A phenylalanine on one of the target's β-strands lies at the heart of this site, with an arginine on a neighbouring strand and an isoleucine, a threonine and a glutamate in a nearby loop. The target is RNA 2',3'-cyclic phosphodiesterase from Vibrio, and the binder is a 115-residue nanobody, numbered sequentially along its chain rather than by an antibody scheme. All structures and changes in binding described here are computed, and none has been confirmed by measurement.

Target sequence: MRLFFALTFDASAKAKIRQAQEILAQKRSSGRKTRASNFHITLAFIGEATHEEMNKLVRILQQVITRCEYVVVDHYGSFRQSSGQLAWLGISENPELGRLQNELRHKLTKNGFITESHKYLPHITIARHVDRHVRLDQLPIISLHLPINSIALMESKFVGGKLVYHVIDELLC

Starting design: QVQLQESGGGLVQPGGSLRLSCAASGSLSDYIMYGWYRQPPGKQREWVATIRRDGSIRYADSVKGRFAISRDNAKNTVYLQMNDLKPEDTAVYYCNADNEYDNSWGQGTQVTVSS

Structure prediction before any mutation:
């Protein structure tokens, strides 16, 4: 099973994210849009896991104390890759989100899971394979208040050739 | 999406060794992790080993102490050193590149362990 931890959004928040995505999508060579059902903020990427490991991860999720009630999206950004840009919505500095991510990483490491060691940069991916000449810094200024729906353990799988995220377990906010 | 090409499979006797290579069409740093998977005849594909971008490694219990995964960032290549091969190691071996939004597979390379 391919697993990760994420913050999830309800339909109202996803509609706001889709509006911000559409501004980028109107540009030529704006890549492949993330489906609205897949909008999330990753907390920790686990990757391939056994059913026993999934059971441990569910128990870890249930022990998470820190809550992040909302985030503010305040800019566009991208990660540059060999195949173009991965475009995302950037999150304004959020101490609760930082504490949540640190708590989760600590619990994962204590239980023998290896997590990414790079600085955490919270973001919402909105498109992949954006042409490298597209200027994300020239998009309109945005400010979106997004309530968090849940902290979730997610399964990533392909169904009919489409990337689908399935909630294994979640803590509603 | 990265393109992956496996090589180094073949026929080998029990107790022998092989080294598999997985050449990536882009920087290995574009992905959080690379892995090796195998599909034995008539069975489902199973996980073998993973190496993360930070160099941390995991192995399936069935291969611990016999197999070693490694990476060469300058060559954009991931390796699987397979030692003390057994008939049950017979499978098609697949390289995988993984991050939260892209998952790429190679075409596979056949490993046959036969007396």
């Amino acid at each position: 099973m391919r697993l990760f931890f994420a913050l999830t959004f309800d339909a109202s928040a996803k509609a706001k994210i889709r509006q911000a995505q559409e501004i980028l999508a109107q540009k030529r060579s704006s890549g492949r849009k993330t489906r609205a059902s897949n909008f999330h903020i990753t907390l920790a990427f686990i990757g391939e896991a056994t059913h026993e490991e999934m059971n441990k991860l569910v128990r870890i999720l249930q022990q998470v104390i820190t809550r992040c009630e909302y985030v503010v999206v305040d800019h566009y950004g991208s990660f540059r890759q060999s195949s173009g840009q991965l475009a995302w919505l950037g999150i304004s500095e959020n101490p609760e989100l930082g504490r949540l991510q640190n708590e989760l990483r600590h619990k994962l490491t204590k239980n023998g899971f290896i997590t990414e060691s790079h600085k955490y940069l919270p973001h919402i991916t909105i498109a992949r394979h954006v042409d490298r000449h597209v200027r994300l810094d020239q998009l309109p200024i945005i400010s979106l208040h997004l309530p968090i729906n849940s902290i979730a353990l997610m399964e990533s799988k392909f169904v009919g050739g489409k990337l689908v995220y399935h909630v294994i377990d979640e803590l509603l906010c | 999406q990265v393109q992956l090409q496996e090589s180094g499979g073949g026929l080998v006797q029990p107790g022998g060794s092989l080294r598999l290579s997985c050449a990536a069409s882009g920087s290995l740093s574009d992905y959080i992790m690379y892995g090796w998977y195998r599909q034995p005849p008539g069975k489902q594909r199973e996980w073998v080993a993973t190496i993360r971008r930070d160099g941390s490694i995991r192995y399936a219990d069935s291969v611990k102490g016999r197999f070693a995964i490694s990476r060469d960032n300058a060559k954009n290549t991931v390796y699987l050193q397979m030692n003390d091969l057994k008939p049950e190691d017979t499978a098609v071996y697949y390289c995988n590149a993984d991050n939260e939004y892209d998952n790429s597979w190679g075409q596979g390379t056949q490993v046959t362990v036969s007396s």

In the starting model, the binder's Ile32, Met33, Asp98 and Glu100 surround that phenylalanine, target Phe45. Salt bridges join binder Arg53, Arg58, Asp98 and Asp102 to target Glu116, Glu53, Arg2 and Arg128, respectively. Each variant is made from, and compared with, the working design, meaning the best so far. Edited positions always belong to the binder.

Ile32→Phe changes a CDR1 residue that packs against target Phe45. Predicted engagement of the target intensifies, and the edit is kept. The ring retains Phe45 and also reaches target Thr115 and Glu116, so it probably helps by spanning strand and loop. The pose shifts too: binder Gln1 replaces Asp30 in hydrogen bonding to target Ser82, Tyr37 gains a bond to target Glu48, Tyr101 meets target Phe79, and Arg52 loses its bond to the Phe45 backbone.

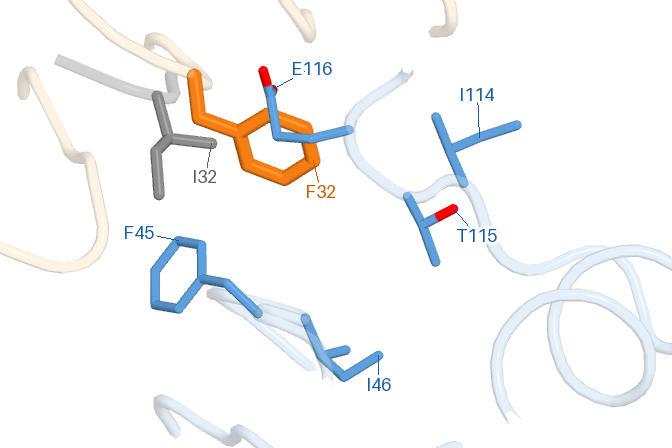
Ile32→Phe beside target Phe45, Thr115 and Glu116, with the old side chain gray, the new one orange and target residues blue. These views use one predicted model apiece and draw its polar contacts as dashes; a bond that most other predictions lack is treated as absent in the text.

Asn99→Gly/Tyr101→Glu alters CDR3. The Asn99 backbone hydrogen bonds to target Arg2, while Tyr101 rests on target Phe79, Leu86 and His123 and bonds to His123 and, through backbone, Arg128. Modelled binding deteriorates sharply, and the variant is dropped. No reliable pose emerges. Burying a charge where a ring sat could be costly, as could a more flexible backbone, but the two effects are not separated.

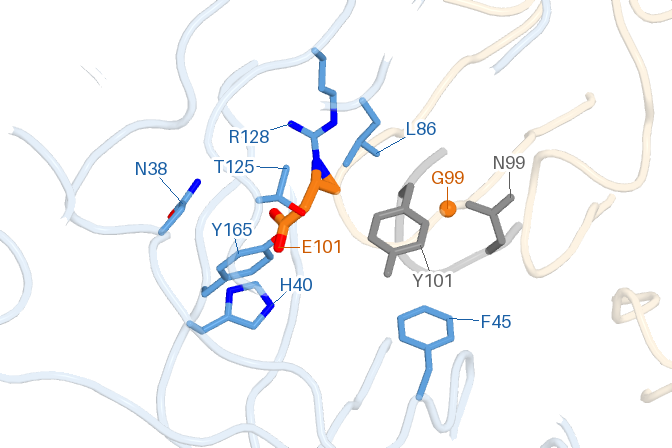
Asn99→Gly/Tyr101→Glu, shown with target Phe45, Leu86, Thr125 and Arg128.

Arg53→Ser/Tyr101→Asp replaces that same tyrosine and the CDR2 arginine that pairs with target Glu116. The target is expected to be bound far worse than by the working design, which stands. Again the complex cannot be modelled with confidence. Serine cannot form the salt bridge, and aspartate probably suits the partly nonpolar surface around Leu86 poorly, even with Arg128 nearby.

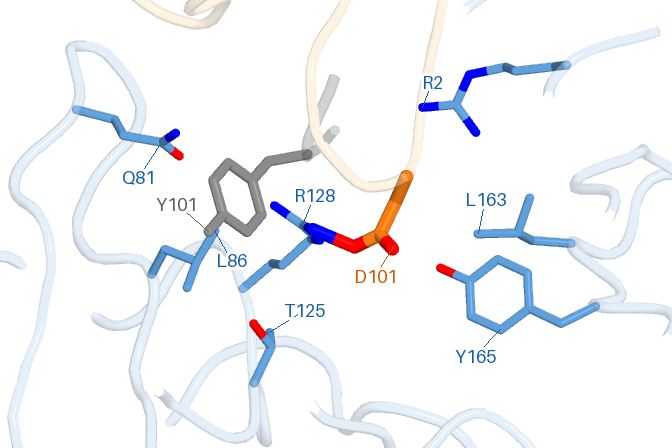
Tyr101→Asp near target Leu86, Thr125 and Arg128.

Arg52→Tyr/Asn99→Ser changes a CDR2 residue lying against target Ile114, along with the position whose backbone bonds to Arg2. The pair makes for a much better predicted binder, and both edits are carried forward. The new residues keep the same partners, and binder Asp102 loses a hydrogen bond to target Gln81, so the contacts do not explain the gain. A ring may suit the nonpolar Ile114 better than a charged chain, though neither edit can be credited alone.

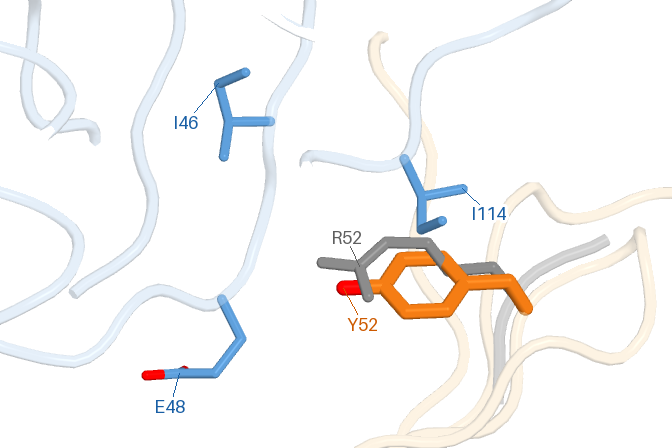
Arg52→Tyr with target Ile46, Glu48 and Ile114.

Arg53→His/Asp98→Tyr replaces two salt-bridging residues: Arg53 pairs with Glu116, and Asp98 pairs with Arg2 while packing on Phe45. Computed engagement wanes steeply, and neither edit is kept. His53 touches Glu116 and bonds to the Thr115 backbone, and Tyr98 lies against target Arg2, Phe45 and Gly47. Binder Tyr37 and Asn96 gain bonds to Arg2, but Ser99 loses its own, and binder Trp47 leaves target Thr50. The new contacts apparently cannot replace two charge pairs.

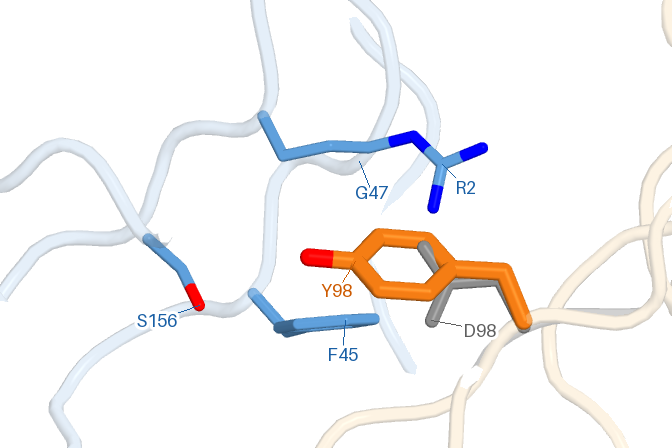
Asp98→Tyr among target Arg2, Phe45 and Gly47.

Met33→Gln/Tyr101→His edits a CDR1 methionine resting on target Gly47 and the tyrosine on Phe79, Leu86 and His123. Predicted binding improves, and this becomes the working design. Gln33 only grazes target Ile46, Gly47 and Glu48. His101 preserves the tyrosine's packing and its hydrogen bond to His123, and restores the backbone bond to Arg128 seen in earlier models. A compact polar ring plausibly fits here, although Gln33 may share the credit.

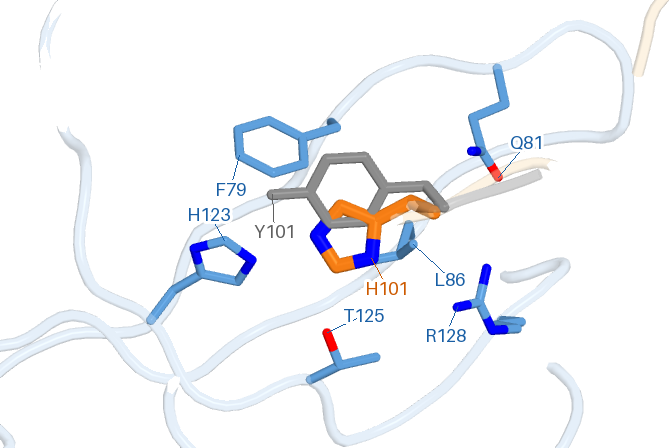
Tyr101→His with target Phe79, Leu86, His123 and Arg128.

Tyr52→Trp/Asn103→Asp involves the ring on Ile114 and a CDR3 residue that just brushes Arg2. The prediction is that the target will be bound much less well, so the variant is set aside. Trp52 stays on Ile114, joined by binder Asp54, while Asp103 finds no lasting partner. Binder Arg58 loses a hydrogen bond to the Glu48 backbone and Trp47 leaves Thr50, suggesting that the bulkier ring disturbs its neighbours.

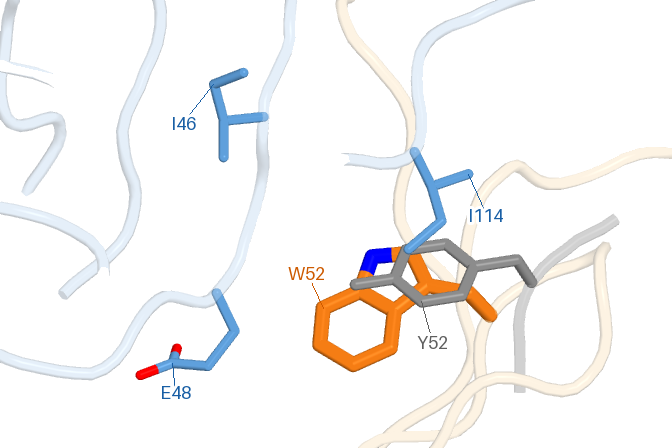
Tyr52→Trp with target Ile46, Glu48 and Ile114.

Ile57→Leu/Asn103→Glu changes a CDR2 residue with no stable target contact and the same asparagine near Arg2. The result is an essentially unchanged binder in the model, and the working design stays. Leu57 remains out of contact and Glu103 only skims Arg2. Both positions seem too peripheral for these edits to matter.

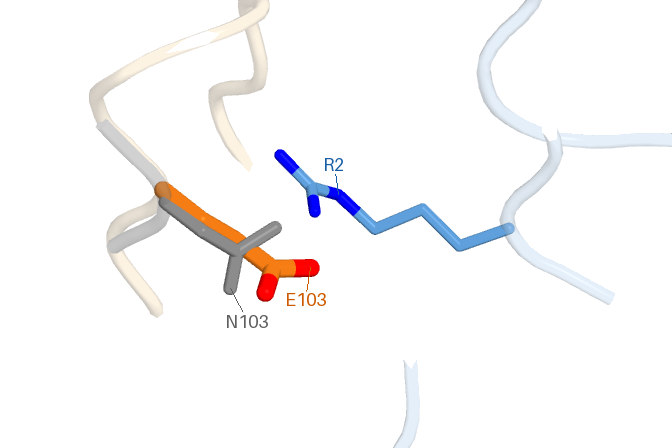
Asn103→Glu near target Arg2.

Phe32→Tyr/Glu100→Ile alters the ring that now touches Phe45, Ile114, Thr115 and Glu116, and a CDR3 glutamate that packs on Phe45 and target Thr42 and hydrogen bonds to the latter. Predicted engagement falls substantially, and the pair is discarded. Tyr32 holds only Phe45 and Glu116, Ile100 keeps the packing but not the hydrogen bond, and Trp47 comes off Thr50. Lost loop contact and the unpartnered threonine could both contribute.

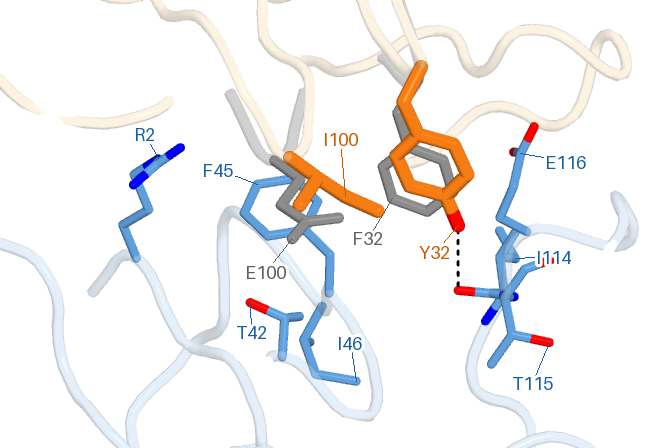
Phe32→Tyr/Glu100→Ile with target Thr42, Phe45 and the Ile114 to Glu116 loop.

Phe32→Tyr/Ser99→Gly combines the same ring edit with a change to the serine whose backbone bonds to Arg2. Computed binding deteriorates greatly, and the working design is retained. Yet Tyr32 keeps all the packing and adds hydrogen bonds to the Ile114 and Thr115 backbone, and Gly99 still bonds to Arg2. Apart from Trp47 leaving Thr50, the contacts offer little explanation.

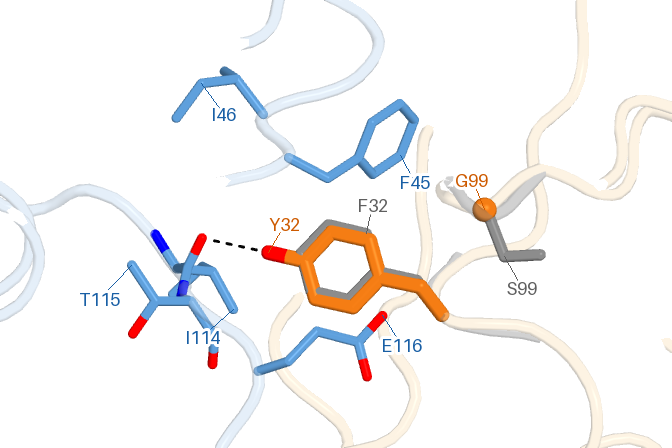
Phe32→Tyr/Ser99→Gly, shown with target Phe45, Ile114, Thr115 and Glu116.

Phe32→Tyr alone adds just a hydroxyl to the ring between Phe45 and the loop. The target is expected to be bound worse, so Phe32 stays. Tyr32 bonds to the Ile114 backbone but no longer packs on Thr115. The hydroxyl may cost more to bury and accommodate than its bonding returns. Since the loss is smaller than in either pairing, Ile100 and Gly99 each appear to add a penalty, glycine perhaps by loosening CDR3.

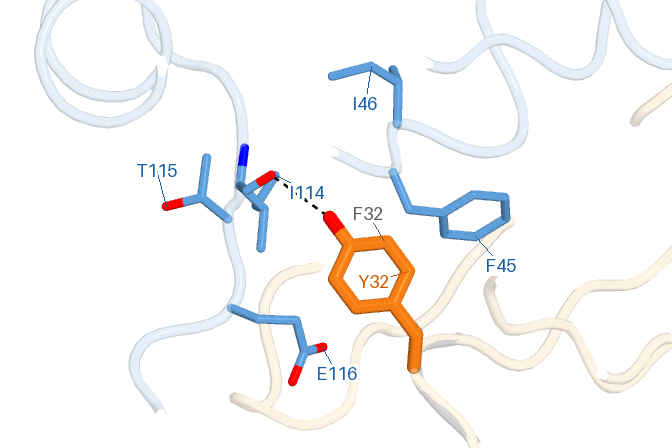
Phe32→Tyr with target Phe45, Ile114, Thr115 and Glu116.

Asp54→Asn/Asp102→Leu replaces two acids at the rim, in glancing contact with target Ile114 and Gln81, respectively. This makes for a binder of about the same predicted strength, and it is not adopted. Asn54 still brushes Ile114, Leu102 brushes Gln81 and Arg2, and binder Gln33 settles against Gly47. Neither charge seems to contribute much in this pose.

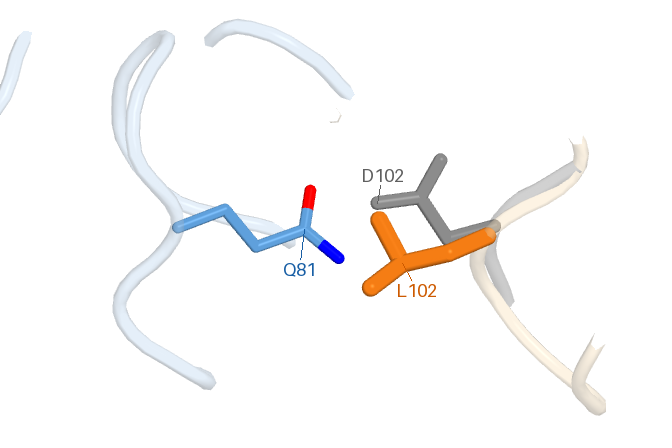
Asp102→Leu near target Gln81.

Tyr52→Trp alone enlarges the ring that rests on Ile114. Modelled engagement wanes, and Tyr52 is retained. Trp52 reaches no new partner, and Arg58 again loses its bond to the Glu48 backbone, which supports the idea of crowding. The drop is smaller than with Asn103→Asp included, so that edit probably added a cost, despite the apparent tolerance of glutamate there.

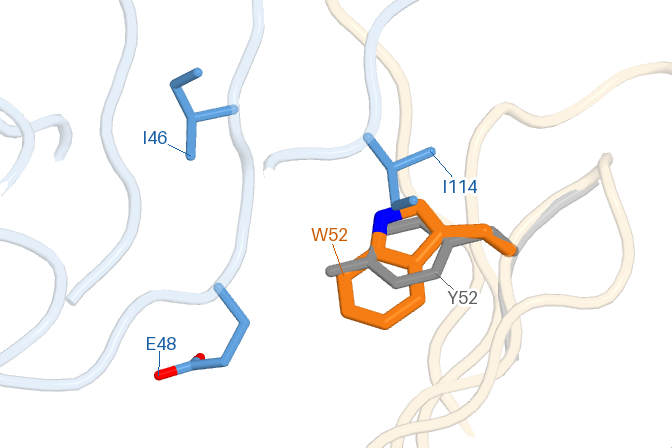
Tyr52→Trp as a single edit, with target Ile46, Glu48 and Ile114.

Ser56→Asn/Glu100→Leu changes a CDR2 serine against Ile114 and the glutamate that bonds to Thr42. Predicted binding declines, and both edits are left behind. Asn56 keeps the Ile114 contact. Leu100 packs on Thr42 and Phe45 and gains a backbone bond to Arg2 but, like isoleucine, loses the Thr42 hydrogen bond. That is the likeliest cause, though Asn56 is not ruled out.

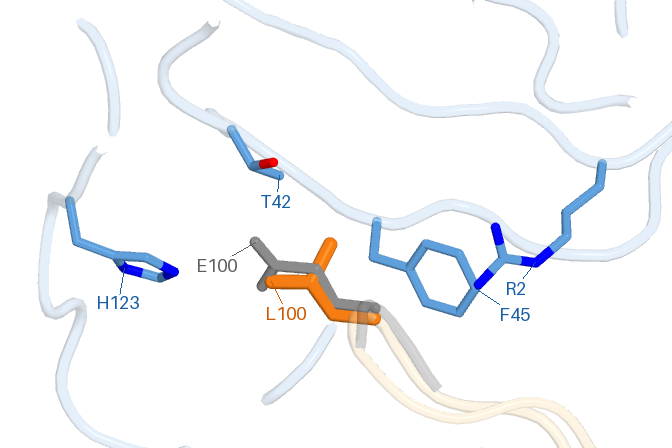
Glu100→Leu with target Arg2, Thr42 and Phe45.

Tyr52→Thr/Asp98→Asn replaces the ring on Ile114 and the acid that pairs with Arg2 beside Phe45. The target is predicted to be bound far more weakly, and the working design holds. Thr52 loses steady contact, and Asn98 stays on Phe45 but trades the salt bridge for a hydrogen bond. Binder Asp54 replaces Ser56 on Ile114, Gln33 bonds to the Glu48 backbone, and Arg58 packs on Glu53. These adjustments apparently cannot offset losing both ring and charge.

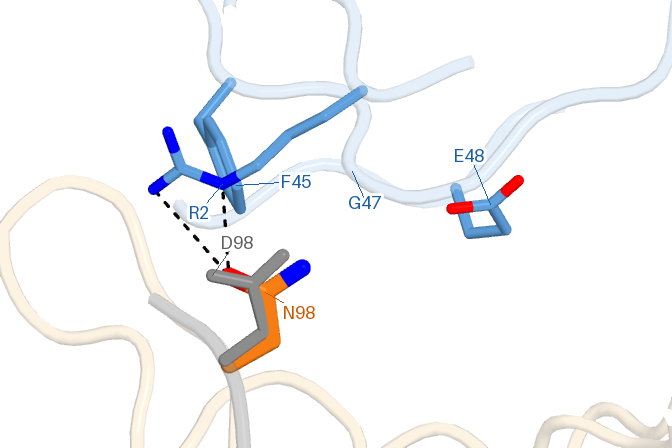
Asp98→Asn with target Arg2, Phe45 and Gly47.

The best design overall carries Ile32→Phe/Met33→Gln/Arg52→Tyr/Asn99→Ser/Tyr101→His. It is predicted to bind far better than the starting design, with a confidently modelled interface.

Final design: QVQLQESGGGLVQPGGSLRLSCAASGSLSDYFQYGWYRQPPGKQREWVATIYRDGSIRYADSVKGRFAISRDNAKNTVYLQMNDLKPEDTAVYYCNADSEHDNSWGQGTQVTVSS

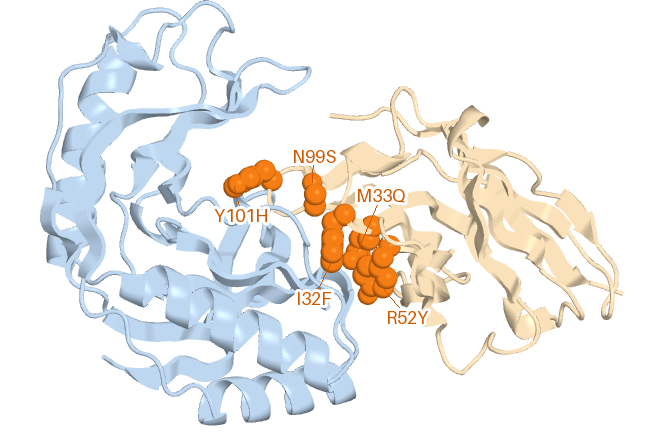
The whole final complex, with the target pale blue, the binder pale orange and side chains that differ from the start as orange spheres.

For this target, the predictions favor three rings of the right size on the binder. Position 32 takes phenylalanine, spanning target Phe45 and the Ile114 to Glu116 loop, in preference to isoleucine or tyrosine. Position 52 does best with tyrosine on Ile114, where tryptophan seems too large and threonine too short. Position 101 suits histidine or tyrosine against Phe79, Leu86 and His123.

Around those rings, the models favor keeping binder Asp98 paired with Arg2, Arg53 with Glu116 and Glu100 with Thr42, although each was changed only alongside another edit. Serine serves at 99. Binder Arg58 on Glu53 and Glu48, Tyr37 on Glu48 and Trp47 on Thr50 also support the interface but remain untested. The predictions argue against acids at 101, glycine at 99 and nonpolar side chains at 100, and show little gain from the edits tried at rim positions 54, 57, 102 and 103.